The target was ATP synthase subunit delta from Gammaproteobacteria.

Target sequence: MAELTTVARPYAKAAFEHAMAENALSSWSDMIDFAAAVVADKQMKSLLSSPHLTHEQQRDAMLKVCEGKLDAQGQNFIKLLSQNHRLLVLPQIADIFEHLKAEFEKTVDARITSAAELTAEQQDKLKQKLALKLGRQVNIEVKIDADLLGGLVIEAEDMVIDGSVRGKLAKLSETLKV

Starting minibinder: MSEELERAIRFLKLVYKIRLGFLYRELRRARSEEEKRRVKEEIRRAEERKRRDIRELIEEYRKQ

Predicted complex (target, then binder):
């Protein structure tokens, strides 16, 4: 028998990763919190627990009660949960989502050493990719070092990702030693 | 009126009862006159949609 939190976790993680990628954490937080409050209502919970209603009827009831509170992606999330019989775990999904959001808001500083200038667009894309990888909001600081010969070195707290040509050549040199 | 239609109408009324409950809670929490006005308009629209949806349900049932 699965715990409700265990069942909820993959849905919360998926919604959170989508919201981070779309730069939409605040709107997803609002949508999920509202939907969770609806599911927690005693009359709604009774309706969603009824063996006499199809998942389509429960989906439609949920969407009607949430009218004006969900964008198209939020509506699709409700449809997905209904299809998988998971509407009742929305309170647990919201709890996990808010925990992930709180951890994300603990900002991490990342130093990026680049062989070449990065455009503002390139910096934004890198910031977003780092945020997804780390599960944290990221501030970046870019430094140019032509001695890298190409690529990037990323330093964030204890993590270092050396994707530079210099680093690759140094690693190859170590491998070839007798 | 058939039992099937009566049950469908009760279901729809229950759904709108729940929706209106959330709207009235939002109205009590509203802090500005603009926010109150917006929520009151949403309540008015929800009541109108409830009446429309019930009417359409009856019409659809009678076509069968």
């Amino acid at each position: 028998m699965a715990e409700l939190t265990t069942v909820a976790r993959p849905y919360a993680k998926a919604a959170f990763e989508h919201a981070m990628a779309e730069n939409a954490l605040s709107s997803w937080s609002d949508m999920i919190d509202f939907a969770a409050a609806v599911v927690a209502d005693k009359q709604m919970k009774s309706l969603l627990s009824s063996p006499h209603l199809t998942h389509e009827q429960q989906r439609d009831a949920m969407l009607k009660v949430c009218e004006g509170k969900l964008d198209a992606q939020g509506q699709n999330f409700i449809k997905l949960l209904s299809q998988n019989h998971r509407l009742l775990v929305l309170p647990q999904i919201a709890d996990i989502f808010e925990h992930l959001k709180a951890e994300f808001e603990k900002t991490v500083d990342a130093r990026i050493t680049s062989a070449a200038e990065l455009t503002a667009e390139q910096q934004d894309k890198l910031k977003q990719k780092l945020a997804l990888k780390l599960g944290r909001q990221v501030n970046i600081e870019v430094k140019i070092d032509a001695d890298l010969l190409g690529g990037l070195v990323i330093e964030a707290e204890d993590m270092v990702i050396d994707g530079s040509v210099r680093g690759k050549l140094a690693k190859l040199s170590e491998t070839l030693k007798v | 009126m058939s039992e099937e239609l009566e049950r469908a109408i009760r279901f729809l009324k229950l759904v709108y009862k729940i929706r209106l409950g959330f709207l009235y809670r939002e109205l009590r929490r509203a802090r500005s006159e603009e926010e109150k006005r917006r929520v009151k308009e949403e309540i008015r629209r929800a009541e109108e949609r409830k009446r429309r949806d019930i009417r359409e349900l009856i019409e659809e049932y009678r076509k069968q």

All structures and binding effects described here were computed rather than measured.

## Design 1: Y16F, F22R, R49Q

Following Y16F, F22R and R49Q, the binder was predicted to bind far more weakly than the starting design. On its first helix, Phe22 had rested against target Phe34, Ala37, Val38 and Asp41, and Tyr16 against target Lys64. Arg49, on the second helix, had formed a salt bridge with target Glu67. The variant could not be placed reliably. Putting a charge into Phe22's largely nonpolar site was a plausible cause, though the substitutions were not tested separately.

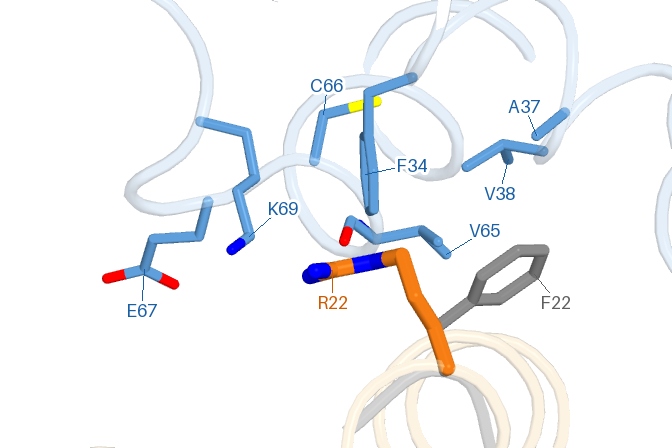
F22R overlaid on the earlier pose, with the old side chain gray, the new one orange and target residues, including Phe34, Ala37 and Val38, blue. Only one of the repeated predictions is pictured each time, with dashes for its possible hydrogen bonds; the text counts only contacts that most of the models share.

## Design 2: F11L

F11L was flagged as probably tighter than the starting design. In the binder's first helix, Phe11 had touched target Leu47, Leu53 and Gln57, and Leu11 kept the leucine contacts while giving up Gln57. A smaller aliphatic side chain may have fitted this hydrophobic patch better than a rigid ring. This variant became the working design.

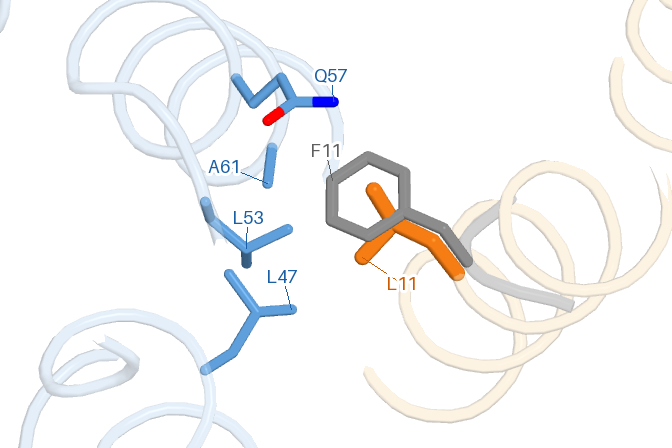
F11L beside target Leu47, Leu53, Gln57 and Ala61.

## Design 3: K17R, R19E, F22M

Incorporating K17R, R19E and F22M in the first helix sharply reduced predicted affinity. Binder Lys17 had only grazed target Gln43, but Arg19 had hydrogen-bonded to the target's Lys64 backbone, lain against Val65 and Glu67, and paired with Glu67's charge. No dependable binding mode emerged. The new glutamate may have repelled target Glu67, and methionine may have been a poor replacement for Phe22's broad ring.

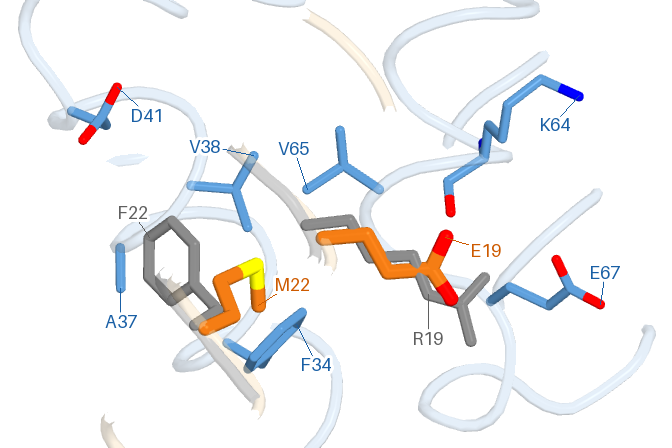
F22M and R19E overlaid on the earlier pose, near target Phe34, Val38, Val65 and Glu67.

## Design 4: I18M, F22L, E42D

As a result of I18M, F22L and E42D, computed affinity fell steeply. Ile18, on the binder's first helix, had nestled against target Gln43, Met44 and Val65, while Glu42, on the second, had hardly reached target Lys69. The variant's placement was uncertain. Binder positions 18 and 22 both stayed hydrophobic, which suggested that shape mattered too, although no single substitution could be blamed.

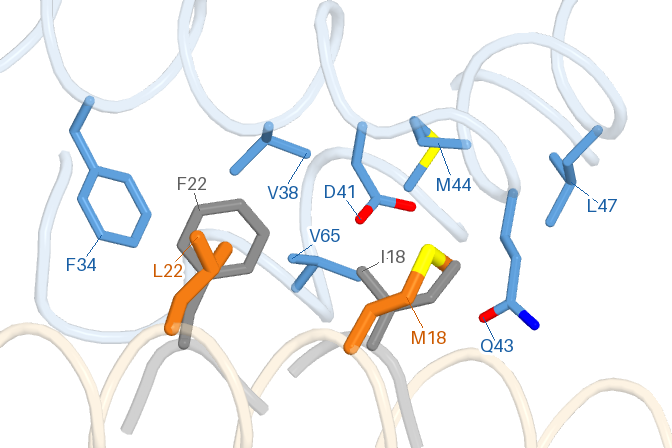
I18M and F22L with target Phe34, Val38, Gln43, Met44 and Val65.

## Design 5: R19H

Of the working design and the R19H variant, the better predicted binder was the working design, by a wide margin. Binder His19 still touched target Val65, but its hydrogen bond went to the backbone of Val65 instead of Lys64, and contact with Glu67 disappeared. Shorter and mostly neutral, histidine probably lacked the reach and charge that suited arginine to this site.

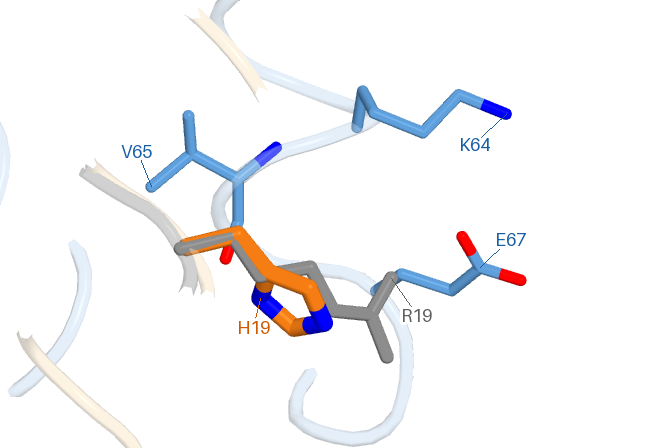
R19H beside target Lys64, Val65 and Glu67.

## Design 6: R19H, E26Y, R49M

R19H, E26Y and R49M together likely made a far poorer binder than the working design. Binder His19 touched target Val65 and Glu67, and Met49 made no lasting contact, so the salt bridges to Glu67 were gone. On the first helix, Tyr26 traded glutamate's salt bridge with target Lys69 for packing against Phe34 and Lys69. That packing, and a new hydrogen bond from binder Tyr16 to target Lys64, apparently could not compensate. R19H alone had already caused a large drop, leaving the effects of the other substitutions unclear.

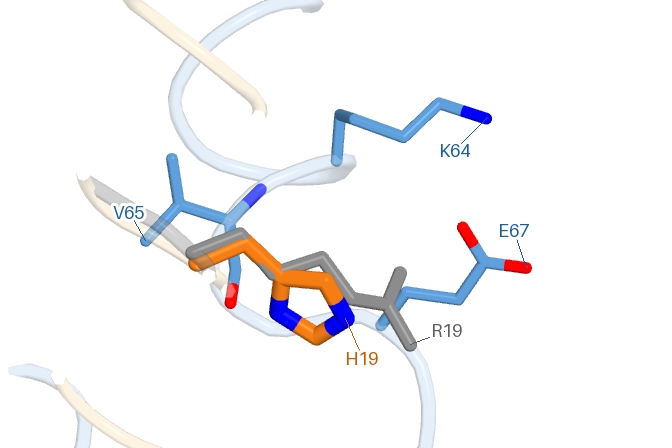
R19H in the triple variant, with target Lys64, Val65 and Glu67.

## Design 7: V15T

Following V15T, the binder was predicted to bind about as strongly as before. Thr15, on the first helix, kept valine's contacts with target Ala61 and Lys64, and binder Leu11 picked up target Gln57. Threonine's similar branched shape probably preserved the fit despite its hydroxyl. The substitution was not carried forward.

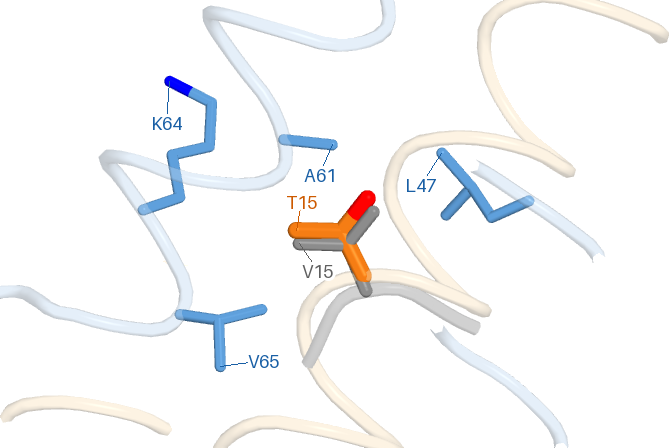
V15T among target Leu47, Ala61, Lys64 and Val65.

## Design 8: R19Y

R19Y came out as probably looser than the working design. Binder Tyr19 still lay against target Val65 and Glu67, but formed neither the salt bridge nor the hydrogen bond to the Lys64 backbone. The ring seemed to replace arginine's packing without supplying its polar interactions.

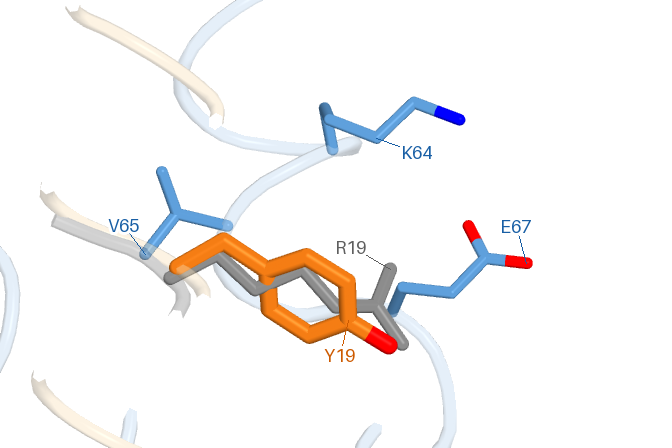
R19Y next to target Lys64, Val65 and Glu67.

## Design 9: I9L

Incorporating I9L left expected affinity essentially unaltered. Neither side chain at this first-helix position made persistent contact with the target, so exchanging the isomers presumably changed little. The working design kept Ile9.

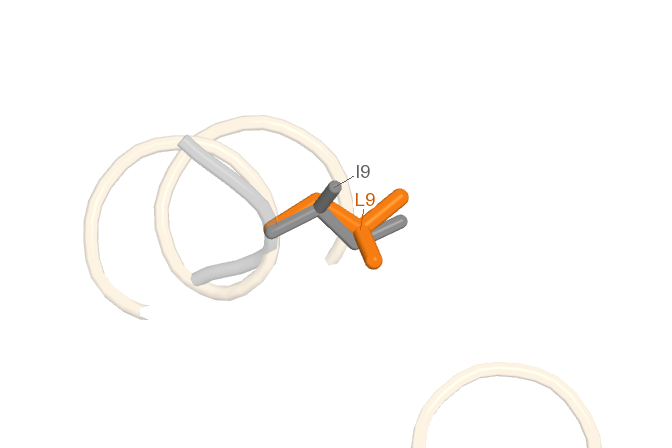
I9L, with no target residue near enough to show.

## Design 10: I18H, R19I, D53T

As a result of I18H, R19I and D53T, modelled affinity decreased. The binder also moved to a different surface: His18 touched target Pro10, Lys13 and Ala14 and hydrogen-bonded to target Glu17, binder Ile19 met target Tyr11, and binder Thr53 hydrogen-bonded to target Gln83. The original site had probably become less favorable without Ile18's hydrophobic packing, Arg19's polar contacts and the salt bridge from second-helix Asp53 to target Lys64.

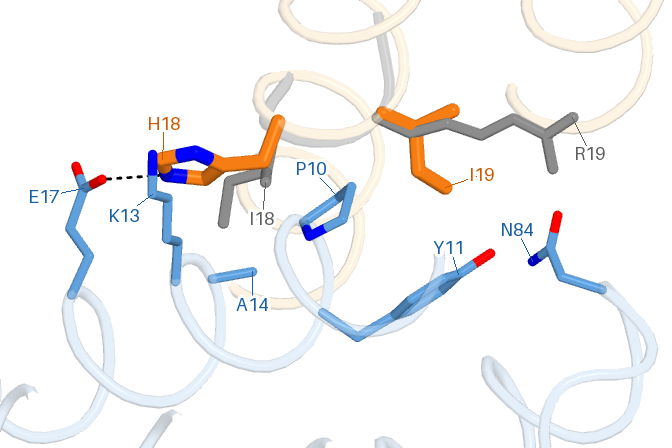
I18H and R19I near target Pro10, Tyr11, Lys13, Ala14 and Glu17, with the old binder overlaid on the new pose.

## Design 11: Y16L, K17R, R19S

Between the working design and the variant carrying Y16L, K17R and R19S, the prediction strongly favored the working design. Binder Leu16 maintained contact with target Lys64, and Arg17 skimmed target Gln43 as lysine had. Binder Ser19, however, only brushed target Lys64 and Val65 and no longer reached Glu67, making this short side chain the likeliest cause.

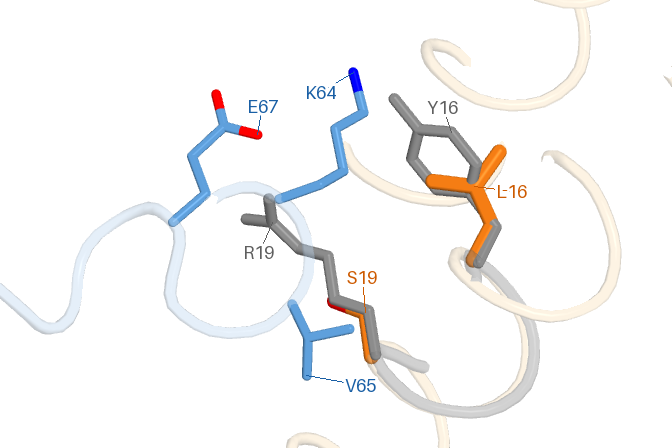
R19S and Y16L with target Lys64, Val65 and Glu67.

## Design 12: E41A

With E41A, the binder was likely on par with the working design. Neither glutamate nor alanine at this second-helix position engaged the target consistently, so the charge appeared dispensable. The working design stayed unchanged.

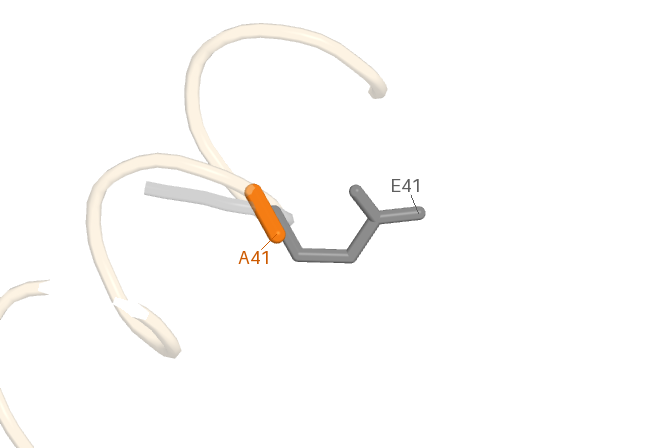
E41A, with no target residue within drawing distance.

## Design 13: L14V

Following L14V, predicted binding was about as strong as before. On the binder's first helix, Leu14 had touched target Gln43, whereas Val14 met target Leu47 and binder Lys17 took up the Gln43 contact. This rearrangement may have offset the smaller side chain. Leu14 was retained.

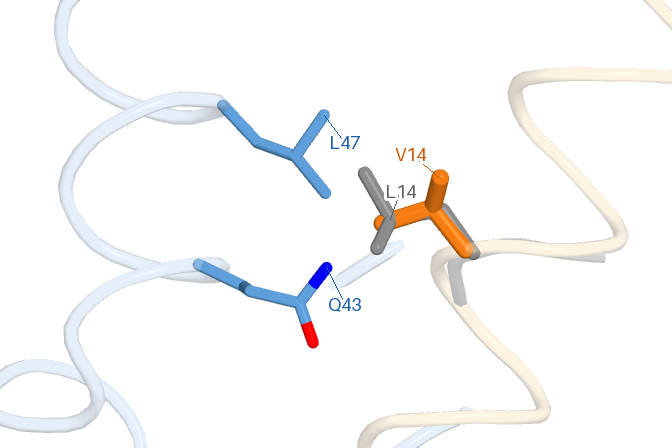
L14V beside target Gln43 and Leu47.

## Design 14: K17D, R19E, D53E

The combination of K17D, R19E and D53E was flagged as probably much looser than the working design. Binder Glu19 touched only target Val65, and Asp17 had no lasting contact, though Glu53 preserved the salt bridge with target Lys64. Elsewhere, binder Leu14 lost target Gln43, and binder Arg49 lost its salt bridge with target Glu67. As in design 3, repulsion between binder Glu19 and target Glu67 was a reasonable but unproven explanation.

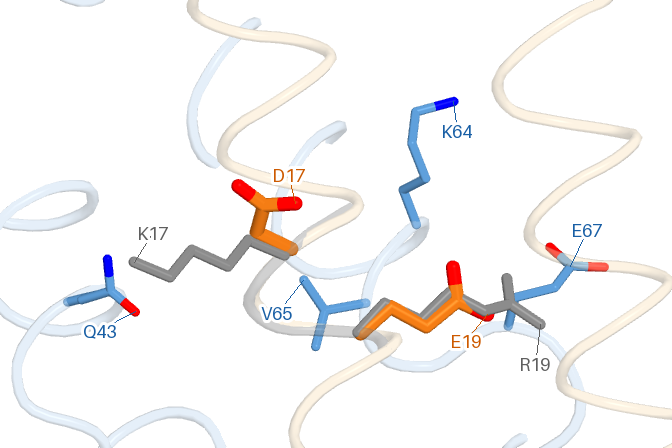
R19E and K17D with target Gln43, Lys64, Val65 and Glu67.

## Design 15: K13E, E41A, R49D

Incorporating K13E, E41A and R49D boosted predicted affinity, and all three substitutions entered the working design. Binder positions 13, on the first helix, and 41, on the second, made no sustained target contact before or after. Asp49 only grazed target Glu67, which lost its salt bridges with binder positions 49 and 19, and binder Tyr16 left target Lys64. These contacts did not explain the gain. E41A alone had been neutral, which pointed to K13E, R49D or the combination, perhaps through the binder's overall charge.

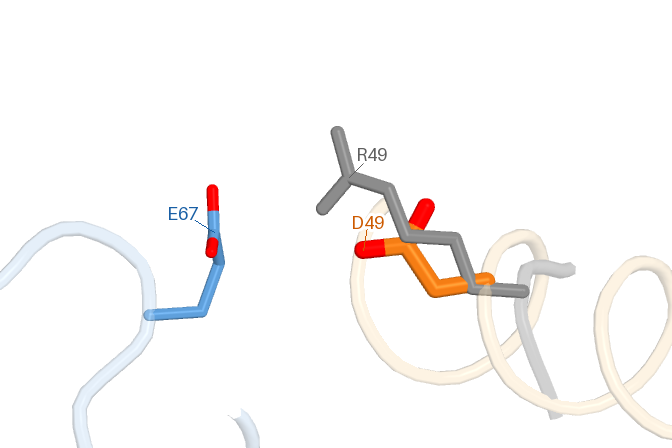
R49D beside target Glu67.

## The final design

Design 15 was the best overall. It carried F11L, K13E, E41A and R49D, and was predicted to bind far better than the start.

Final sequence: MSEELERAIRLLELVYKIRLGFLYRELRRARSEEEKRRVKAEIRRAEEDKRRDIRELIEEYRKQ

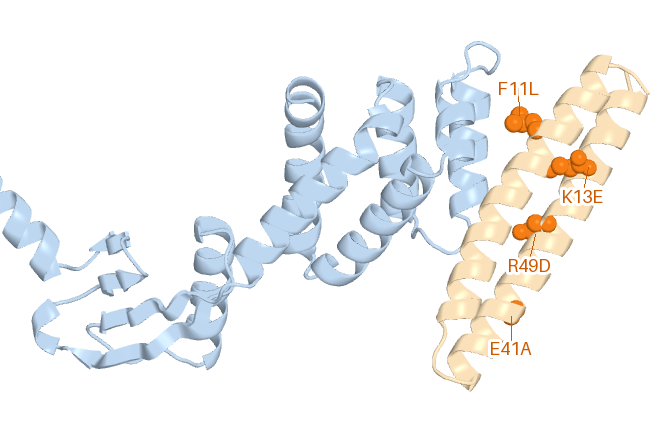
The final complex, with the target pale blue, the binder pale orange and side chains that differ from the start as orange spheres.

The predictions favored a hydrophobic face on the binder's first helix. Leucine was preferred to phenylalanine at position 11, against target Leu47 and Leu53. Binder Ile18 sat against target Gln43, Met44 and Val65, and binder Phe22 against target Phe34, Ala37, Val38 and Asp41. Binder Leu12, Leu14 and Val15 completed the face, with valine tolerated at 14 and threonine at 15.

Arginine was favored at binder position 19, beside target Val65 and Glu67. Every variant replacing it fared worse, yet the final design lacked its salt bridge, so length and shape may have mattered alongside charge. Acidic side chains met the target's lysines: binder Glu26 and Glu42 paired with Lys69, despite the nearby like charge of binder Arg38, and binder Asp53 paired with Lys64. Arginine at binder position 49 was not required.

The predictions argued most clearly against replacing Arg19. They also discouraged changing Ile18 or Phe22, even to other hydrophobic residues, although those positions were only ever changed in combination with others.